Biochemist: The target is a CheW-like domain-containing protein from Leptolyngbyaceae, and the binder is a 92-residue minibinder.

Target: MLSFYLSPQIQAVIPIQGLIKVMTLETSSLTSIPDVLQVVMGLYSYGGDIVWIVDLPYLLNLTPLYLTNTRQLCSIFILREDHQTIGFAVPEIGQILTLKESQLHRDYTNPSSRQFSWCIDGIYTTATATMARIQRKKIFELLKIREMAF

Starting design: SIRAKIREAFRLLFDLQDIVQEGEPDSVFADLMEEIIRRIAELLRLARTPQDKKRVSDKIRIAGEALDKYIREYGSEGVAYFRDRIEELRRQ

The predicted pose of the binder on its target:
Amino acid sequence: MLSFYLSPQIQAVIPIQGLIKVMTLETSSLTSIPDVLQVVMGLYSYGGDIVWIVDLPYLLNLTPLYLTNTRQLCSIFILREDHQTIGFAVPEIGQILTLKESQLHRDYTNPSSRQFSWCIDGIYTTATATMARIQRKKIFELLKIREMAF
Amino acid sequence: SIRAKIREAFRLLFDLQDIVQEGEPDSVFADLMEEIIRRIAELLRLARTPQDKKRVSDKIRIAGEALDKYIREYGSEGVAYFRDRIEELRRQ
């Protein structure tokens, strides 16, 4: 599981299957595309590959990165799912964690994750953190970037 | 509008990426790259704002990276002449 922050108060984890890359970029290095969905921050390219970059907090109805990020840096993790490759920008990327299915609390209600409960299937609680598990399939089903952008 | 032309050129760059990933023949790659270069040349004449100029400059860089990847992965020296075409765009 890859851990990350959606805000200073909200931590999440996502399965690492199909994780291609983790990086930090200057927001200005992204190529903007006119008249696309506001959750789309732009494009990142490397070695002939082009990847859509999505503001994950914004997609989840949280505060967009451009309103809370006073630095010109964003942390990005790139996932491949169902023949789509998408980069997700977040305030901060944490560590890769080994978390057991038996540790997941499925009946948890958390006010801080209420706005994106549609894509959560449980909560992990460690000695230091409470982390929502995101169902990445639901995120990718919502995002049909090439059709939505063009 | 210039915004629509910028969007269409990005769409063609995604199509080029698909061609590179699938390993389509040199003629298919060359036809699309020629169209992309033509549209970039037009955009170089039309872009006025710093933001639009950066979008055009980024397209030139992305097209060059796709060309280099295609040649590297498939040994397609028959399309290497596009390097000069892309370099000419950069000088503008």

How does the binder sit?

Structural biologist: It presents helices 1 and 3. On helix 1, Phe10 and Phe14 cover a hydrophobic patch that includes the target's Leu43 and Phe150, while Arg3 and Asp18 form salt bridges with the target's Asp35 and Arg146. Helix 3 hydrogen-bonds to the target's Thr31, Ser32 and Ser45. All structures and outcomes here are computed rather than measured, so real binding may differ.

Biochemist: Call the best design so far the template. The binder's Phe14 rests against the target's Leu43, Ile50, Trp52 and Phe150. Should F14Y go into affinity maturation?

Structural biologist: No; it is predicted to undermine binding severely, leaving no reliable placement on the target. Tyrosine adds only a hydroxyl, but this hydrophobic patch probably lacks the room or a hydrogen-bonding partner for it.

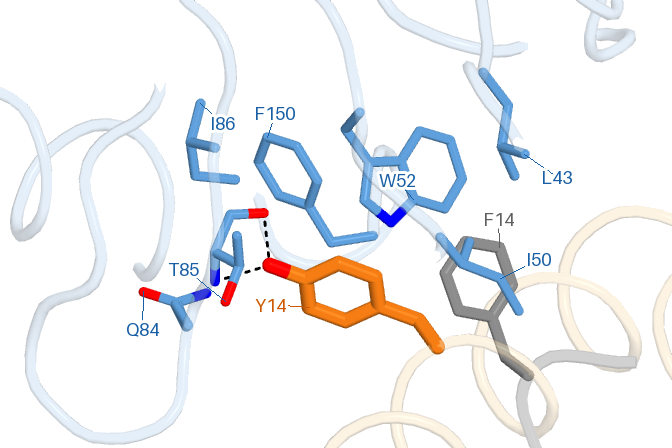
F14Y near the target's Leu43, Ile50, Trp52 and Phe150, with the old side chain gray, the new one orange and target residues blue. Here and below, any dashes link polar atoms that lie close in one sampled model; the text counts only contacts that most of the models share.

Biochemist: Val20, on the binder's helix 1, makes no lasting target contact. If V20A were made, would binding suffer?

Structural biologist: Yes, predicted binding suffers badly, and the binder's position becomes uncertain. The contacts don't explain it. Valine may support the packing between the binder's own helices.

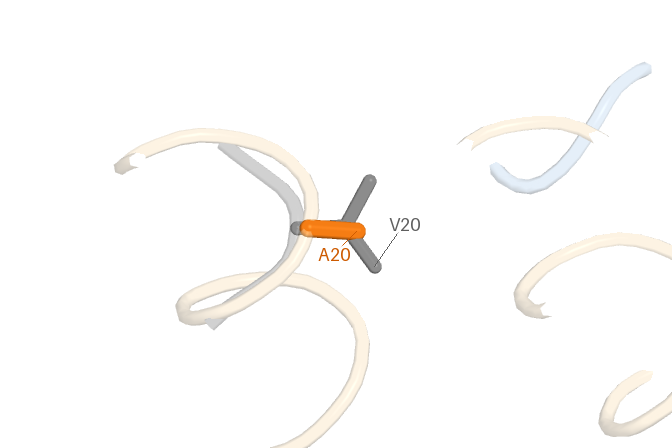
V20A overlaid on the template's pose, with no target residue near enough to draw.

Biochemist: The binder's Phe10 lies against the target's Thr31, Ile33, Leu43 and Phe150, Gln21 grazes the target's Asp49, and Phe82 on helix 4 has no regular target contact. Does F10A/Q21R/F82L show enhanced affinity over the template?

Structural biologist: Yes, predicted affinity is enhanced, and this mutant becomes the template. Ala10 touches only Phe150, and Leu82 stays off the interface. Arg21 forms a salt bridge with Asp49, though it also nears the like-charged Arg80 of the target.

Elsewhere, the binder's Arg7 gains packing with Ile33 and a salt bridge to Asp35, but drops its hydrogen bond to the target's Ala149 backbone. The binder's Gln17 stops packing against Ile50, and its Arg61 lets go of Ser45. The new charge pairs may help, but the three swaps came together, so none can take the credit.

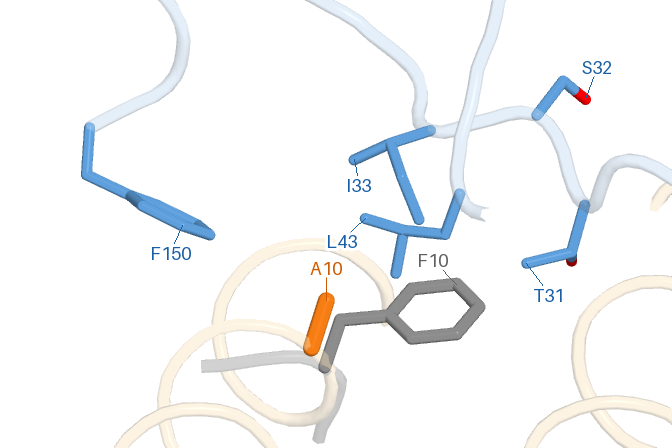
F10A beside the target's Thr31, Ser32, Ile33, Leu43 and Phe150.

Biochemist: Gln17 on helix 1 hydrogen-bonds to the backbone of the target's Ile50. Does Q17L help or hurt?

Structural biologist: It hurts greatly in the prediction, and no convincing complex emerges. Leucine is similar in size but has no polar tip, so it probably leaves that backbone group without a partner.

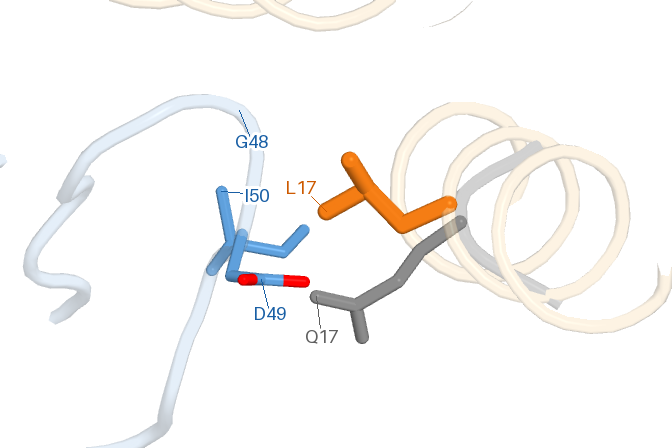
Q17L overlaid on the template's pose, by the target's Gly48, Asp49 and Ile50.

Biochemist: Asp58 on helix 3 both leans on the target's Thr31 and hydrogen-bonds to it. In which direction does D58E push binding?

Structural biologist: Steeply downward, according to the model, which cannot place the binder with confidence. The charge is unchanged, so the extra methylene may carry the carboxylate past the spot where it meets Thr31.

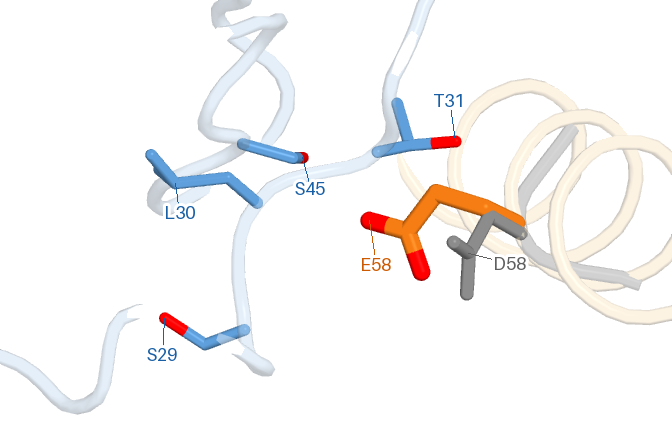
D58E overlaid on the template's pose, by the target's Ser29, Leu30, Thr31 and Ser45.

Biochemist: Back to the binder's Gln17 and its bond to the Ile50 backbone. Should Q17F go into affinity maturation?

Structural biologist: No; it is expected to weaken binding drastically, with no dependable docking. An aromatic ring offers more surface than leucine, but it can't replace the hydrogen bond either, and it may crowd the target.

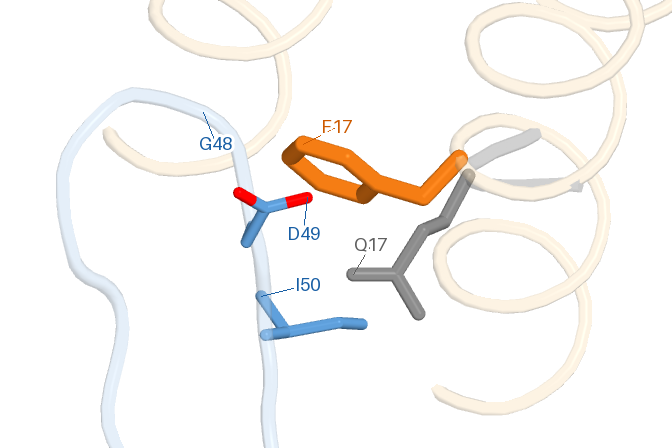
Q17F overlaid on the template's pose, next to the target's Gly48, Asp49 and Ile50.

Biochemist: The binder's Arg7 touches Ile33 and Phe150 and pairs with Asp35, Phe14 fills the hydrophobic patch, and Glu65 on helix 3 hydrogen-bonds to the target's Ser45. If R7K/F14D/E65D were made, would binding suffer?

Structural biologist: Yes, modelled binding suffers heavily, and the pose is no longer trustworthy. Burying aspartate among hydrophobic side chains is the obvious suspect. However, lysine lacks arginine's broad guanidinium group, and Asp65 has a shorter reach, so either could contribute.

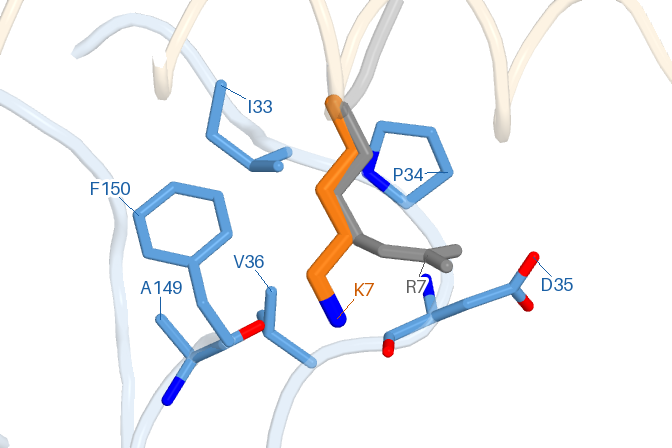
R7K overlaid on the template's pose, near the target's Ile33, Pro34, Asp35 and Phe150.

Biochemist: The binder's Arg3 lies against Pro34 and Asp35, both it and Arg7 form salt bridges with Asp35, and Ala10 touches Phe150. Does R3M/R7W/A10F show enhanced affinity over the template?

Structural biologist: No, predicted affinity is greatly diminished, and the binder finds no clear seat. Both positive partners for Asp35 are gone, and two large rings may compete for space. Phe10 was accommodated in the starting design, though this mutant can't separate its effect from the others.

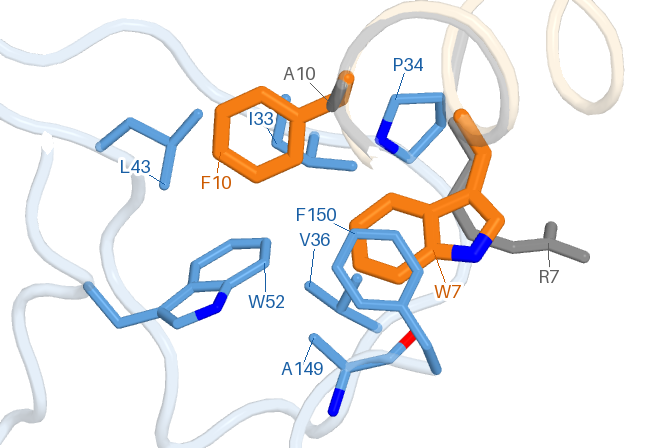
R7W and A10F overlaid on the template's pose, near the target's Ile33, Pro34, Leu43, Trp52 and Phe150.

Biochemist: Histidine can hydrogen-bond, as the binder's Gln17 does with the Ile50 backbone. Does Q17H help or hurt?

Structural biologist: It hurts, by a large predicted margin, and the arrangement of the complex is left in doubt. Taken with leucine and phenylalanine, this suggests that the site needs the reach and geometry of glutamine's flexible amide, which a rigid polar ring doesn't reproduce.

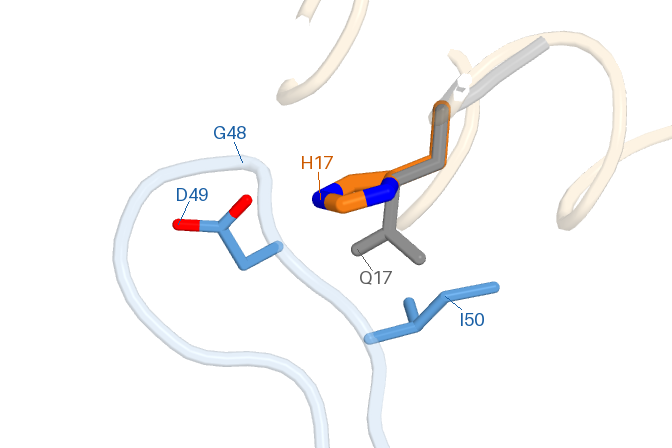
Q17H overlaid on the template's pose, alongside the target's Gly48, Asp49 and Ile50.

Biochemist: Lys69 on helix 3 rests on the target's Gly48 and pairs with Asp49. The binder's Arg7 still pairs with Asp35, and Phe14 covers the patch around Trp52. In which direction does R7F/F14P/K69D push binding?

Structural biologist: Far downward in the prediction, with no credible binding mode. Any of the swaps could be responsible. Phe7 can't form a salt bridge, Pro14 removes the ring and may kink helix 1, and Asp69 would put a negative charge beside Asp49.

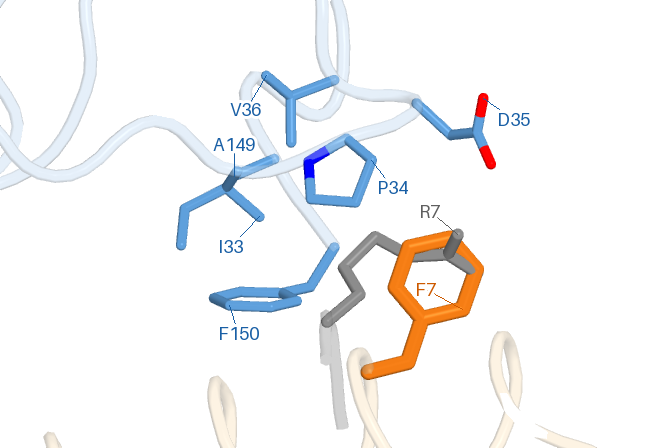
R7F overlaid on the template's pose, near the target's Ile33, Pro34, Asp35 and Phe150.

Biochemist: The binder's Glu65 hydrogen-bonds to Ser45. Should E65Q go into affinity maturation?

Structural biologist: No; it seems to undermine binding sharply in the model, which settles on no firm pose. Glutamine has nearly the same shape and can still hydrogen-bond, so the charge probably matters. A carboxylate is the stronger acceptor for a serine hydroxyl.

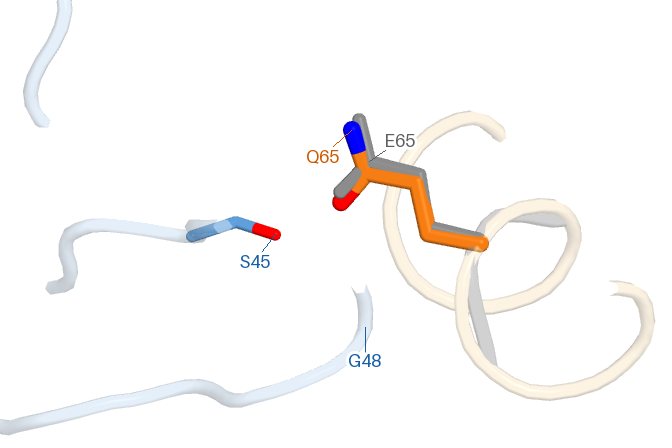
E65Q overlaid on the template's pose, by the target's Ser45 and Gly48.

Biochemist: If E65I put a hydrophobic side chain at that same Ser45 contact, would binding suffer?

Structural biologist: Yes, computed binding falls a long way, and the docking is again unreliable. Isoleucine offers the serine neither charge nor a hydrogen bond, and any packing it adds apparently can't compensate.

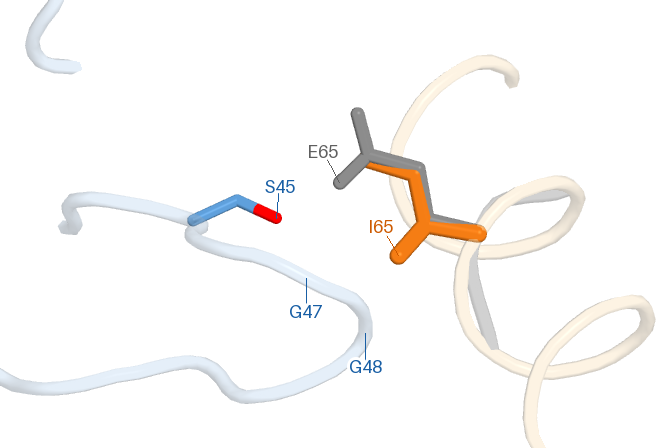
E65I overlaid on the template's pose, by the target's Ser45, Gly47 and Gly48.

Biochemist: Asparagine matches the length of the binder's Asp58, the partner of Thr31. Does D58N show enhanced affinity over the template?

Structural biologist: No, it is predicted to be much diminished, with no well-defined complex. Glutamate kept the charge and asparagine keeps the size, yet neither substitutes. The likely requirement is a carboxylate on a short side chain.

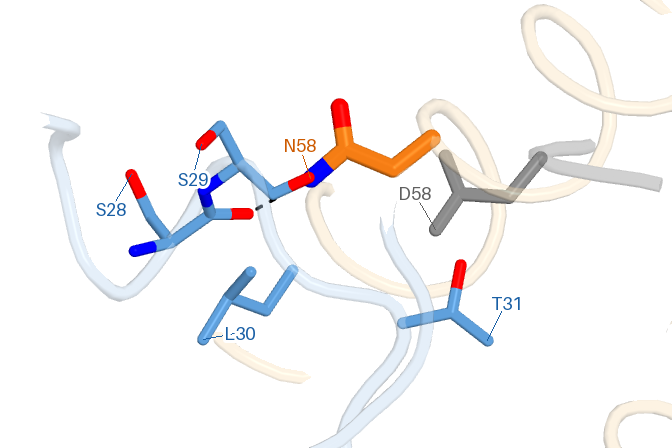
D58N beside the target's Ser28, Ser29, Leu30 and Thr31.

Biochemist: Ala66 on helix 3 only brushes the target's Gly48. Does A66L help or hurt?

Structural biologist: It helps predicted binding, and joins the template. Leu66 packs against Gly48, while the binder's Gln17 regains its packing with Ile50 and its Arg61 recovers the hydrogen bond to Ser45. Glycine has no side chain, so leucine probably fills open space over the target's backbone and steadies the neighboring contacts.

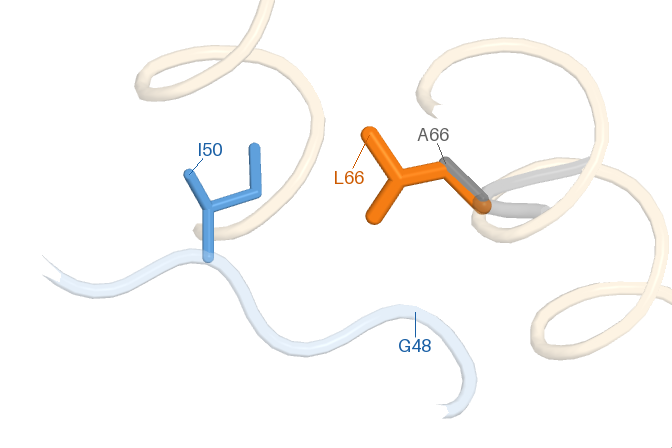
A66L next to the target's Gly48 and Ile50.

Biochemist: The binder's Ala63 on helix 3, Ser76 in a loop and Arg85 on helix 4 all lack persistent target contacts. In which direction does A63L/S76A/R85E push binding?

Structural biologist: Nowhere; predicted binding stays about level, and the template stands. The new residues don't engage the target either, which may be why the set is tolerated, although opposing effects could cancel.

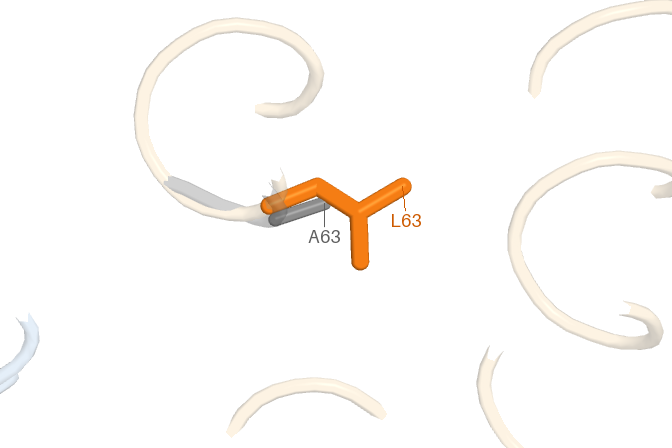
A63L, with no target residue close enough to show.

Biochemist: Val56, also on helix 3, has no steady contact with the target. Should V56A go into affinity maturation?

Structural biologist: Yes; it is predicted to boost binding, so it enters the template. Ala56 doesn't engage the target either, so the contacts offer no explanation. Alanine favors helices more than valine does, and might stabilize the stretch carrying the binder's Arg55 and Asp58.

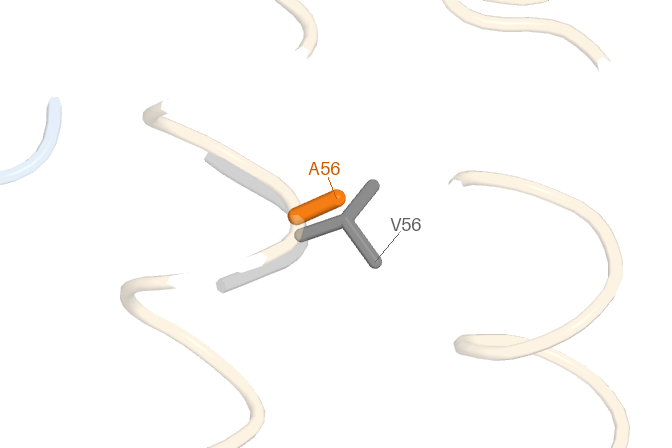
V56A, with no target residue within drawing range.

Biochemist: E65K reverses the charge on the binder's Glu65, the partner of Ser45. If it were made, would binding suffer?

Structural biologist: Yes, severely in the prediction, and the binder's placement becomes doubtful. Lysine can donate a hydrogen bond but can't accept one. Like glutamine and isoleucine, it removes the carboxylate, which is the likeliest shared cause.

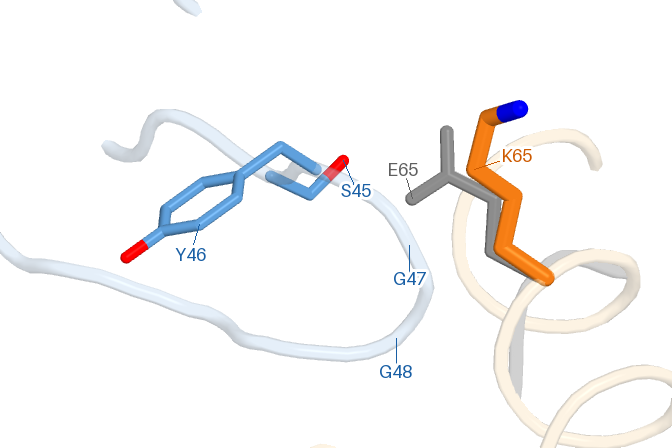
E65K overlaid on the template's pose, by the target's Ser45, Tyr46, Gly47 and Gly48.

Biochemist: Which design comes out best overall?

Structural biologist: The one carrying F10A/Q21R/V56A/A66L/F82L. Its predicted binding is far better than the starting design's, and its interface is modelled with confidence.

Final design: SIRAKIREAARLLFDLQDIVREGEPDSVFADLMEEIIRRIAELLRLARTPQDKKRASDKIRIAGELLDKYIREYGSEGVAYLRDRIEELRRQ

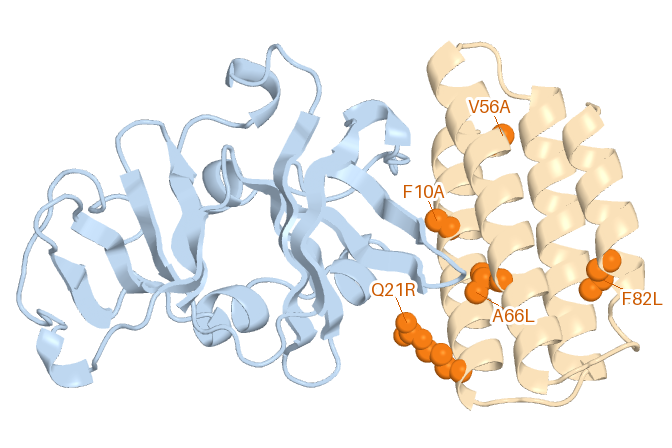
The whole final complex, with the target pale blue, the binder pale orange and side chains that differ from the start as orange spheres.

Biochemist: So what does this target want from a binder?

Structural biologist: The predictions favor a hydrophobic center surrounded by precisely fitted polar groups. On the binder, that means phenylalanine at 14 against the target's Leu43, Ile50, Trp52 and Phe150, glutamine at 17 for the Ile50 backbone, aspartate at 58 for Thr31 and glutamate at 65 for Ser45. Leucine suits 66, over Gly48, and position 10 can be small, at least alongside Arg21 and Leu82.

Around the rim, the favored design sets Arg3 and Arg7 along the target's Ile33 to Asp35 loop, Arg21 and Lys69 against Asp49, and Asp15 and Asp18 against Arg146. Its Lys54 and Arg55 hydrogen-bond to the backbone at Ser28, Leu30 and Ser32. None of these rim residues was tested alone, so their individual worth is less certain.

The predictions argue against a hydroxyl on the ring at 14, a hydrophobic or ring side chain at 17, lengthening 58, and removing the negative charge at 58 or 65. Positions off the interface need care too: alanine is favored over valine at 56, but valine is strongly preferred at 20.